# Designing an antibody Fv against a Clostridium DUF6514 family protein

The target is a DUF6514 family protein from Clostridium: MLVVESLKRNFYDENSQKEYFYRLTVKNYEDEDFYGIEIERHDFEKNNLVNIEREYMDYVETDRTKALELLEMVWENQVSPIHLIDILGAYSDNTIERYSLNKELFCV

The starting Fv, with its heavy (H:) and light (L:) chains each numbered sequentially: VH: EVQLQESGPGLAKPSQTLSLTCSVTGSSVDSFKWNWIRKFPGNKLEYMGYIDHDGSTDYNPSLKSQISITRDTSKNHYYLQLNSVTTEDTATYYCARASLAYRNLEVWGTGTTVTVSS VL: DIVLTQSPASLPVSLGQRATISCRASKSLSDEGNNWLHWYQQKPGQPPKPLIYLADRLESGVPARFSGSGSGTDFTLNIHPVEEEDAATYYCQHSVSDPWTFGGGTKLEIK

Co-folded model of the target and the binder:
């Protein structure tokens, strides 16, 4: 699994700071590239790290451009790791289903 | 709002190293790809290269022996160096951020003109 | 290197008419289901301004009188109706492979 793109976003309020890391990953499976998205958030209080949230969704897309659109979308909207599966779960399900159907079609 | 601003010496002598700075606000240089482009007196544009989010670089092969692109993430700046310049390096230099998904140059600096003459 | 040939080099046009600018590539710019061709507008003393990306997608804030079309090796920028503020030099640029290159430019002049 290889990180191929990374975006960063900071959020501040009076007593807290959050750093968000949005990563696009790629892995090869049966000669196909599959993209995943990782979101990591570091929570600081008075400059002290107090919490890390991290979530990863595999098999989100096979098209690099569409995967990058999704990465930028989660970055632009400051999507939290705890919401990643809710937002992107259907993309992963559709990608897996589409890959399985394409393999069957190419066997004719 | 993302803003980029180039700065440089205005004048350089042949054989010297040209050093330019791009100052970035509204976006972090450790995200996206950060590019250099130049426009020659004849209105031709040349893509020079970029520095990526992880500090890796890719250069136009025609410039590979001369060019270096670096960054300072604490200042949110990135830099261009051209070694051994000639009068043919006289141009207006632009920094630009490329779109992540589409690879078009979506945000440009205002440009800085460098004249190379003895 | 992929060579982008723009035509015409200079294009005088009357207000309200249609301007058509061509960009021809020495190799296909189609890859991964996209046409990796972009258009920029540049006025004197200003940096290039993005107009169109991926051949036919209009940048945010660009008037609907600008449009792009084409695929593979042949691409067109259209401006209709031409307005006074459209006097500028227009460049195409590809990003299908390294190195990225620009076309030679088309200078649009209002008659």
């Amino acid at each position: 699994m290889l990180v191929v793109e990374s975006l960063k976003r900071n959020f501040y309020d009076e007593n807290s700071q959050k750093e968000y890391f949005y990563r696009l990953t790629v892995k090869n499976y049966e000669d196909e590239d599959f993209y995943g998205i990782e979101i990591e958030r570091h929570d600081f209080e008075k400059n002290n790290l107090v919490n890390i949230e991290r979530e990863y969704m595999d098999y989100v897309e096979t098209d690099r451009t569409k995967a990058l659109e999704l990465l930028e979308m989660v970055w632009e909207n400051q999507v939290s790791p705890i919401h990643l599966i809710d937002i992107l779960g259907a993309y992963s399900d559709n990608t897996i289903e589409r890959y399985s159907l394409n393999k069957e079609l190419f066997c004719v | 709002e993302v803003q980029l601003q180039e700065s440089g010496p205005g004048l350089a002598k042949p054989s010297q190293t040209l050093s330019l700075t791009c100052s970035v606000t509204g976006s972090s240089v450790d995200s996206f790809k950060w590019n250099w482009i130049r426009k020659f007196p004849g209105n031709k544009l040349e893509y020079m290269g970029y520095i990526d989010h992880d500090g890796s670089t890719d250069y136009n092969p025609s410039l590979k022996s001369q060019i270096s692109i670096t960054r300072d993430t604490s200042k949110n700046h990135y830099y261009l160096q051209l070694n051994s310049v000639t009068t043919e390096d006289t141009a207006t230099y632009y920094c630009a951020r490329a779109s992540l998904a589409y690879r078009n140059l979506e945000v440009w600096g205002t440009g800085t003109t460098v004249t190379v003459s003895s | 290197d992929i060579v982008l040939t723009q035509s015409p080099a200079s294009l005088p046009v009357s207000l309200g008419q249609r301007a058509t600018i061509s960009c021809r590539a020495s190799k296909s710019l189609s890859d991964e289901g996209n046409n990796w061709l972009h258009w920029y507008q540049q006025k004197p003393g200003q940096p290039p301004k993005p107009l169109i990306y991926l051949a036919d997608r209009l940048e945010s804030g660009v008037p609907a009188r600008f449009s792009g079309s084409g695929s593979g090796t042949d691409f067109t920028l259209n401006i209709h109706p031409v307005e006074e503020e459209d006097a500028a030099t227009y460049y195409c640029q590809h990003s299908v492979s390294d190195p990225w290159t620009f076309g030679g430019g088309t200078k649009l002049e209002i008659k």

Nothing here is measured: every structure and every effect on binding is a computed prediction.

1. Does swapping H:histidine 53 to tyrosine make the Fv a weaker binder? Not weaker; it is predicted to be stronger, in fact. In CDR-H2, both the old ring and the new one rest against Glu5 and Ser6 on a strand of the target. Since the partners are the same, the larger ring may simply cover them better. This candidate becomes the reference, the design on which further swaps are made.

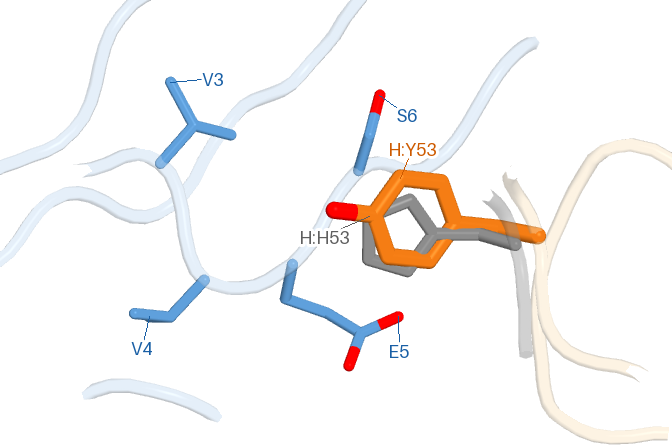
H:histidine 53 (gray) to tyrosine (orange), with target Val3, Val4, Glu5 and Ser6 in blue. Here and below, any dashes link polar atoms that lie close in one sampled model; only those that persist from model to model count as bonds in the text.

2. Say we change H:tyrosine 102 to arginine: gain, loss, or no real change in predicted binding? A large loss. H:Tyr102, in CDR-H3, lies against Thr65 and Glu69 on a target helix and hydrogen-bonds to the latter. Arginine could in principle pair with that glutamate, but the candidate cannot be placed reliably on the target, so there are no new contacts to interpret. The tyrosine stays.

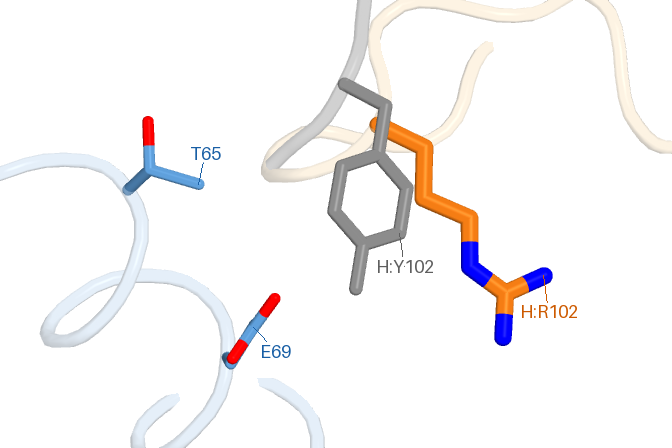
H:tyrosine 102 to arginine, beside target Thr65 and Glu69.

3. Is modelled binding worse or better with H:arginine 103 to tryptophan? Neither; it is about the same. The swap removes a positive charge in CDR-H3 near target Arg64 and sets a ring against that residue instead. H:Leu100 also reaches target Glu72. However, H:Ala101 leaves target Leu68, L:Asn34 loses its hydrogen bond to target Thr65, and L:Glu32 approaches the similarly charged target Asp63. These effects may cancel, and the reference is unchanged.

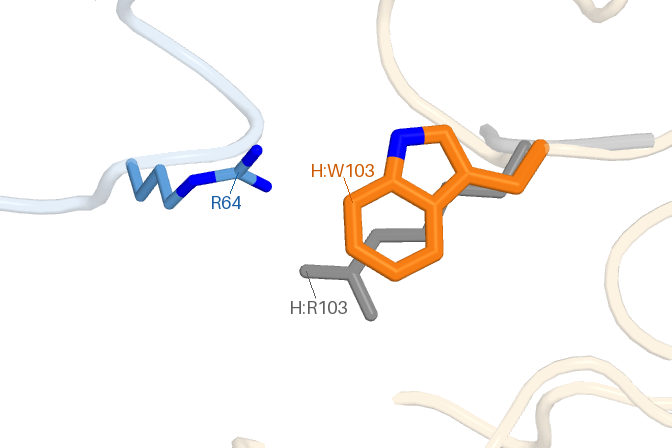
H:arginine 103 to tryptophan, with target Arg64.

4. Is predicted binding better after H:tyrosine 53 to phenylalanine, or not? Not better; essentially unchanged. Phenylalanine keeps the contacts with target Glu5 and Ser6 and adds one with Val4. It lacks only the tyrosine's hydroxyl, which suggests that the ring does the useful work on this strand. The reference keeps H:Tyr53.

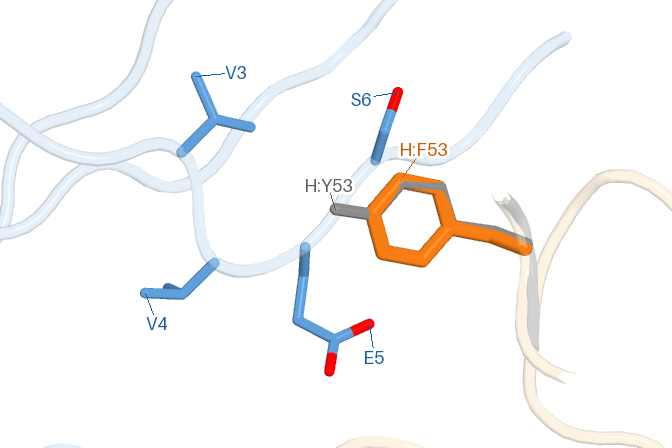
H:tyrosine 53 to phenylalanine, along target Val3 through Ser6.

5. Would L:tryptophan 36 to leucine make this a weaker binder? Yes, weaker by prediction. This framework tryptophan only grazes target Thr65, and leucine has no lasting contact with the target. L:Asn34 loses its hydrogen bond to target Thr65 and L:Glu32 nears target Asp63, although H:Leu100 gains contacts with target Leu71 and Glu72. The bulky tryptophan may support the neighboring loops, and it is retained.

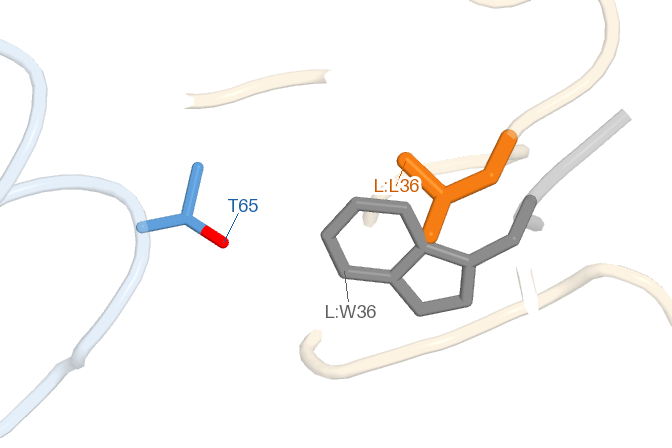
L:tryptophan 36 to leucine, shown with target Thr65.

6. Suppose we swap H:leucine 100 to phenylalanine: gain, loss, or no real change? A large predicted loss. From CDR-H3, H:Leu100 touches both the target's strand, at Glu5 and Leu7, and its helix, at Leu68. With phenylalanine, no dependable bound arrangement emerges. A rigid ring may be too bulky for the space between them, though there are no contacts to confirm it. The swap is dropped.

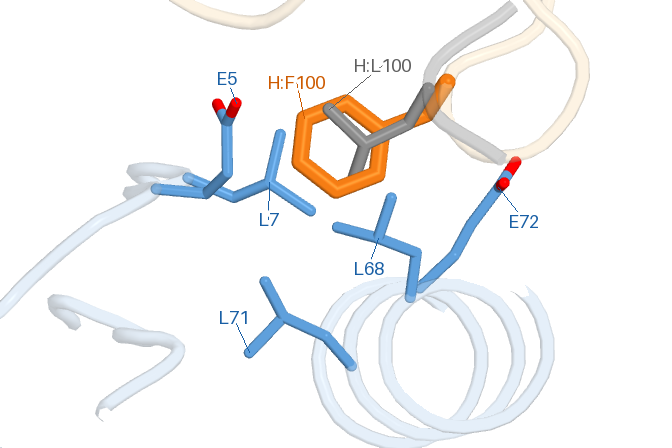
H:leucine 100 to phenylalanine, among target Glu5, Leu7, Leu68, Leu71 and Glu72.

7. Is binding expected to be worse or better with L:asparagine 34 to lysine? Neither; it stays roughly level. In CDR-L1, the asparagine hydrogen-bonds to target Thr65. Lysine instead leans on that threonine and forms a salt bridge with target Asp63, while H:Leu100 loses touch with target Leu68. The new charge pair seems only to repay what is lost, so L:Asn34 remains.

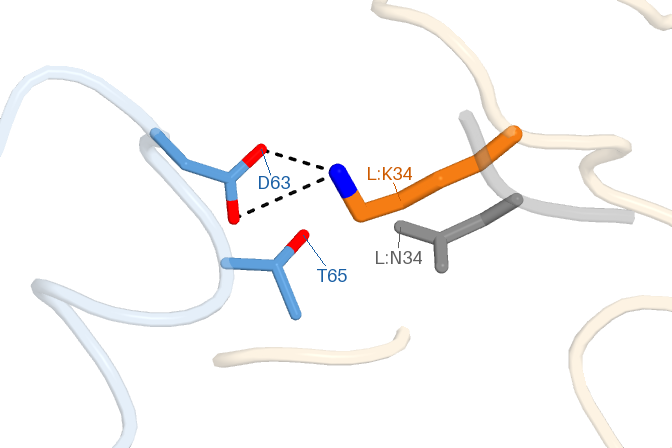
L:asparagine 34 to lysine, with target Asp63 and Thr65.

8. Is computed binding better after H:serine 31 to aspartate, or not? Not better; much the same. H:Ser31, in CDR-H1, sits against target Leu7 and hydrogen-bonds to the backbone of target Lys8. Aspartate preserves both interactions and adds packing against that lysine, but forms no salt bridge. The cost of partly burying a charge may offset the extra contact. The reference stands.

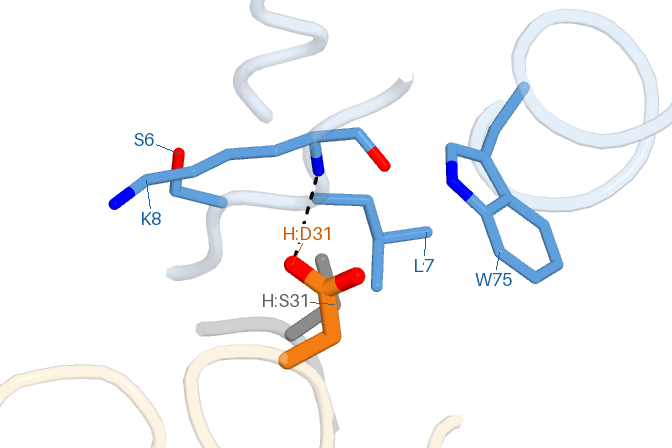
H:serine 31 to aspartate, near target Ser6, Leu7, Lys8 and Trp75.

9. Might H:tyrosine 53 to arginine make the Fv a weaker binder? Yes, a far weaker one in the prediction. The ring's packing on target Glu5 and Ser6 gives way to a salt bridge with Glu5. Meanwhile, H:Lys33 loses its own bridge to that glutamate, and H:Leu100 no longer touches it. New contacts from H:Phe32, H:Ser99 and H:Leu100 to target Glu72 do not compensate. Arginine appears to displace an existing charge partner while sacrificing the ring, and it is not kept.

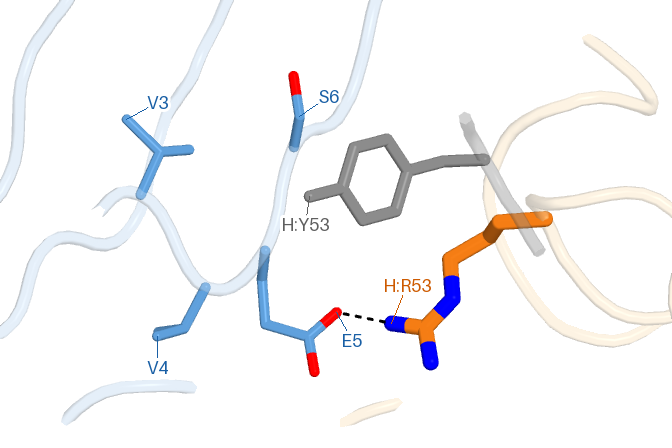
H:tyrosine 53 to arginine, beside target Val3 through Ser6.

10. Say we change H:tyrosine 53 to tryptophan: gain, loss, or no real change in modelled binding? A gain. Where tyrosine covers target Glu5 and Ser6, tryptophan extends over Val3 and Val4 as well and hydrogen-bonds to the Val4 backbone. H:Leu100 also picks up target Glu72. The broad double ring probably suits this stretch of strand because it covers more of it. This candidate is the new reference.

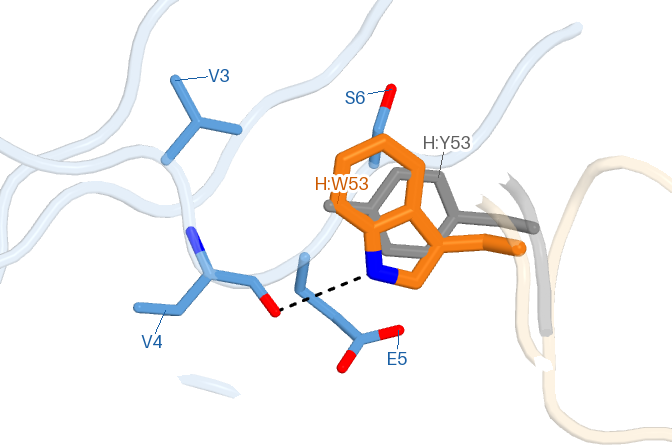
H:tyrosine 53 to tryptophan, with target Val3 through Ser6.

11. Is predicted binding worse or better with L:asparagine 34 to tyrosine? Far worse. The hydrogen bond to target Thr65 disappears, and the Fv shifts on the target, with the tyrosine meeting target Ile82. H:Trp53 loses both its packing and its hydrogen bond at target Val4. The ring may not fit where asparagine does, whereas the flexible lysine could adapt. The reference keeps asparagine.

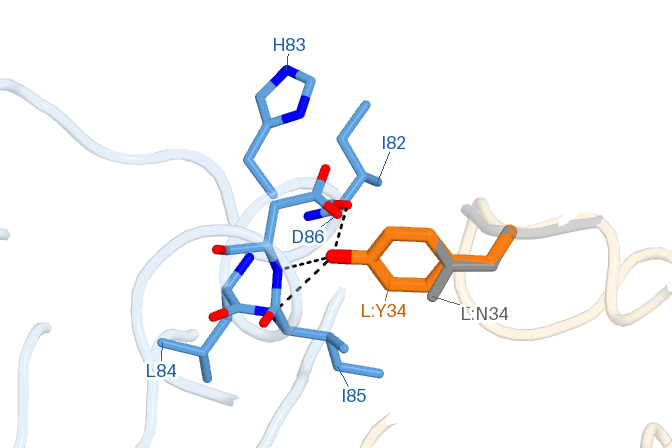
L:asparagine 34 to tyrosine, with the old binder overlaid on the new pose beside target Ile82 through Asp86.

12. Is binding better after H:leucine 100 to tyrosine, or not? No, it is predicted to be much worse. Tyrosine still touches target Glu5, Leu7 and Leu68. It adds a hydrogen bond to the target's Ser6 backbone and trades packing on target Glu72 for a hydrogen bond through its own backbone. Yet H:Trp53 loses its packing on target Val4. Together with the phenylalanine result, this suggests a size or shape limit that extra hydrogen bonds cannot overcome. Leucine stays.

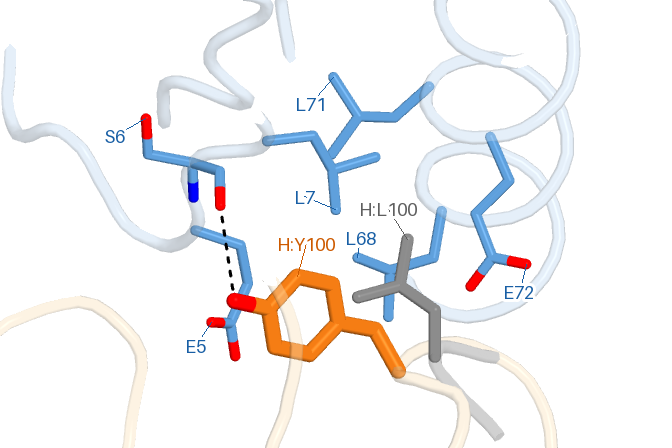
H:leucine 100 to tyrosine, among target Glu5, Ser6, Leu7, Leu68, Leu71 and Glu72.

13. Does H:aspartate 30 to glutamine make this a weaker binder? Not weaker, just about equivalent as modelled. Either CDR-H1 side chain only brushes target Ser6 and Lys8, which probably explains why removing the charge matters so little here. The swap is not carried forward.

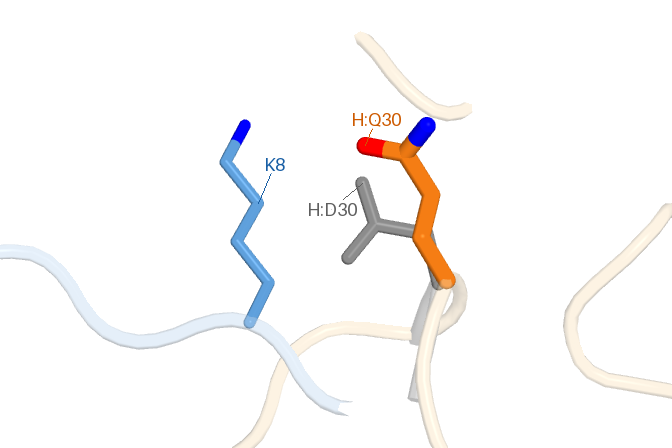
H:aspartate 30 to glutamine, with target Lys8.

14. Suppose we swap H:tyrosine 102 to histidine: gain, loss, or no real change in expected binding? A loss. Histidine keeps the packing and hydrogen bond with target Glu69 but no longer reaches Thr65. H:Trp53 lets go of target Val3 and Val4, and H:Glu106 nears the similarly charged target Glu72. H:Phe32 and H:Ala101 each gain some packing, but the smaller ring seems to seat the Fv less well overall. H:Tyr102 is retained.

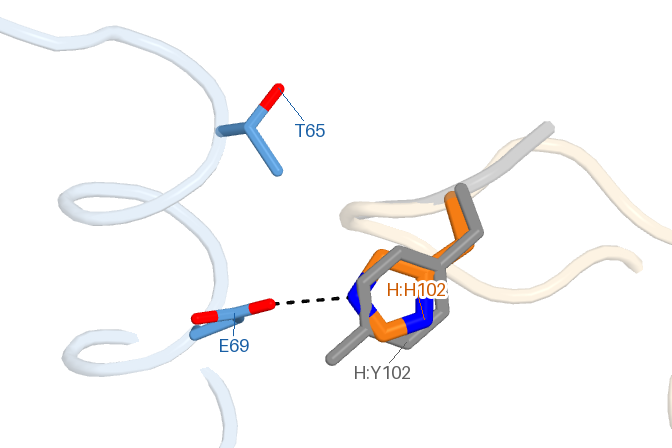
H:tyrosine 102 to histidine, beside target Thr65 and Glu69.

15. Is computed binding worse or better with H:serine 31 to threonine? Worse. Threonine still rests on target Leu7, but the hydrogen bond to the backbone of target Lys8 is gone. Both side chains carry a hydroxyl, so the added methyl branch may spoil the geometry that bond requires. The reference is left as it is.

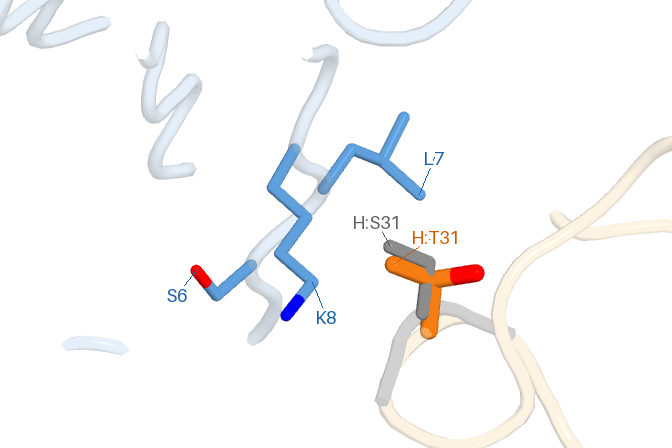
H:serine 31 to threonine, near target Ser6, Leu7 and Lys8.

16. Is predicted binding better after H:serine 31 to asparagine, or not? Better, yes. Asparagine keeps the contact with target Leu7 and the hydrogen bond to the Lys8 backbone, and it also packs against that lysine. The gain comes even though H:Lys33 loses its salt bridge to target Glu5 and H:Trp53 its hydrogen bond to target Val4. Aspartate makes similar contacts without a gain, so neutrality may matter, although that candidate has a different residue at H:53. The swap joins the reference.

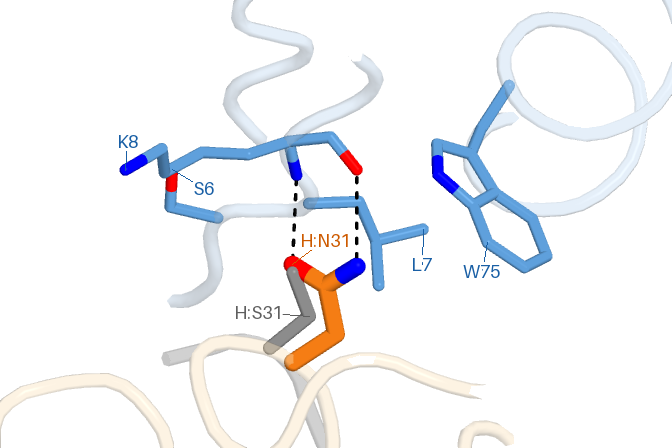
H:serine 31 to asparagine, with target Ser6, Leu7, Lys8 and Trp75.

Candidate 16 is the best overall. It differs from the start at H:Asn31 and H:Trp53 and is predicted to bind far better, with a confidently modelled interface.

Its sequence: VH: EVQLQESGPGLAKPSQTLSLTCSVTGSSVDNFKWNWIRKFPGNKLEYMGYIDWDGSTDYNPSLKSQISITRDTSKNHYYLQLNSVTTEDTATYYCARASLAYRNLEVWGTGTTVTVSS VL: DIVLTQSPASLPVSLGQRATISCRASKSLSDEGNNWLHWYQQKPGQPPKPLIYLADRLESGVPARFSGSGSGTDFTLNIHPVEEEDAATYYCQHSVSDPWTFGGGTKLEIK

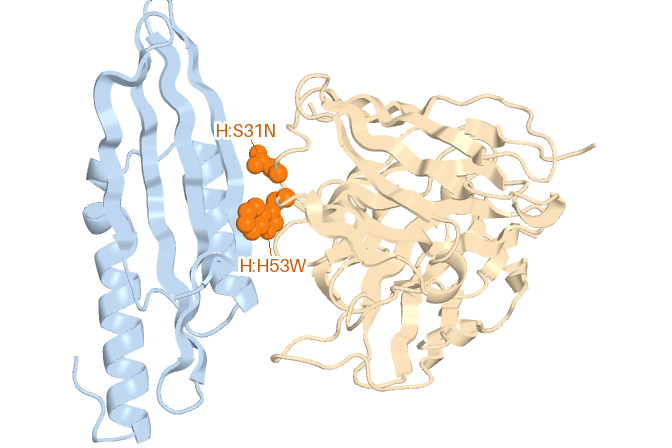
The whole final complex, with the target pale blue, the binder pale orange and the changed side chains, H:Asn31 and H:Trp53, as orange spheres.

The predictions favor a binder that holds the target's strand from Val3 to Lys8 together with its helix from Arg64 to Trp75. On the strand, they favor a broad aromatic ring at H:53, with tryptophan the best of those tried. At H:31 they favor a compact, neutral polar residue that preserves the hydrogen bond to the target's backbone. Between strand and helix, H:100 does best as leucine, while H:Phe32 rests on target Leu7 and Trp75.

On the helix, the predictions favor tyrosine at H:102 for its combined packing and hydrogen bonding, asparagine or lysine at L:34, and the framework tryptophan at L:36. The final model also has salt bridges from H:Asp30, L:Glu32 and L:Arg57 to target Lys8, Arg64 and Glu69 respectively, though no candidate establishes their worth.

The swaps to avoid are aromatic rings at H:100, tyrosine at L:34, threonine at H:31, leucine at L:36 and histidine at H:102. Arginine in place of the rings at H:53 or H:102 is also strongly disfavored: even beside the target's glutamates, the predictions prefer a well-fitted ring to an opposite charge.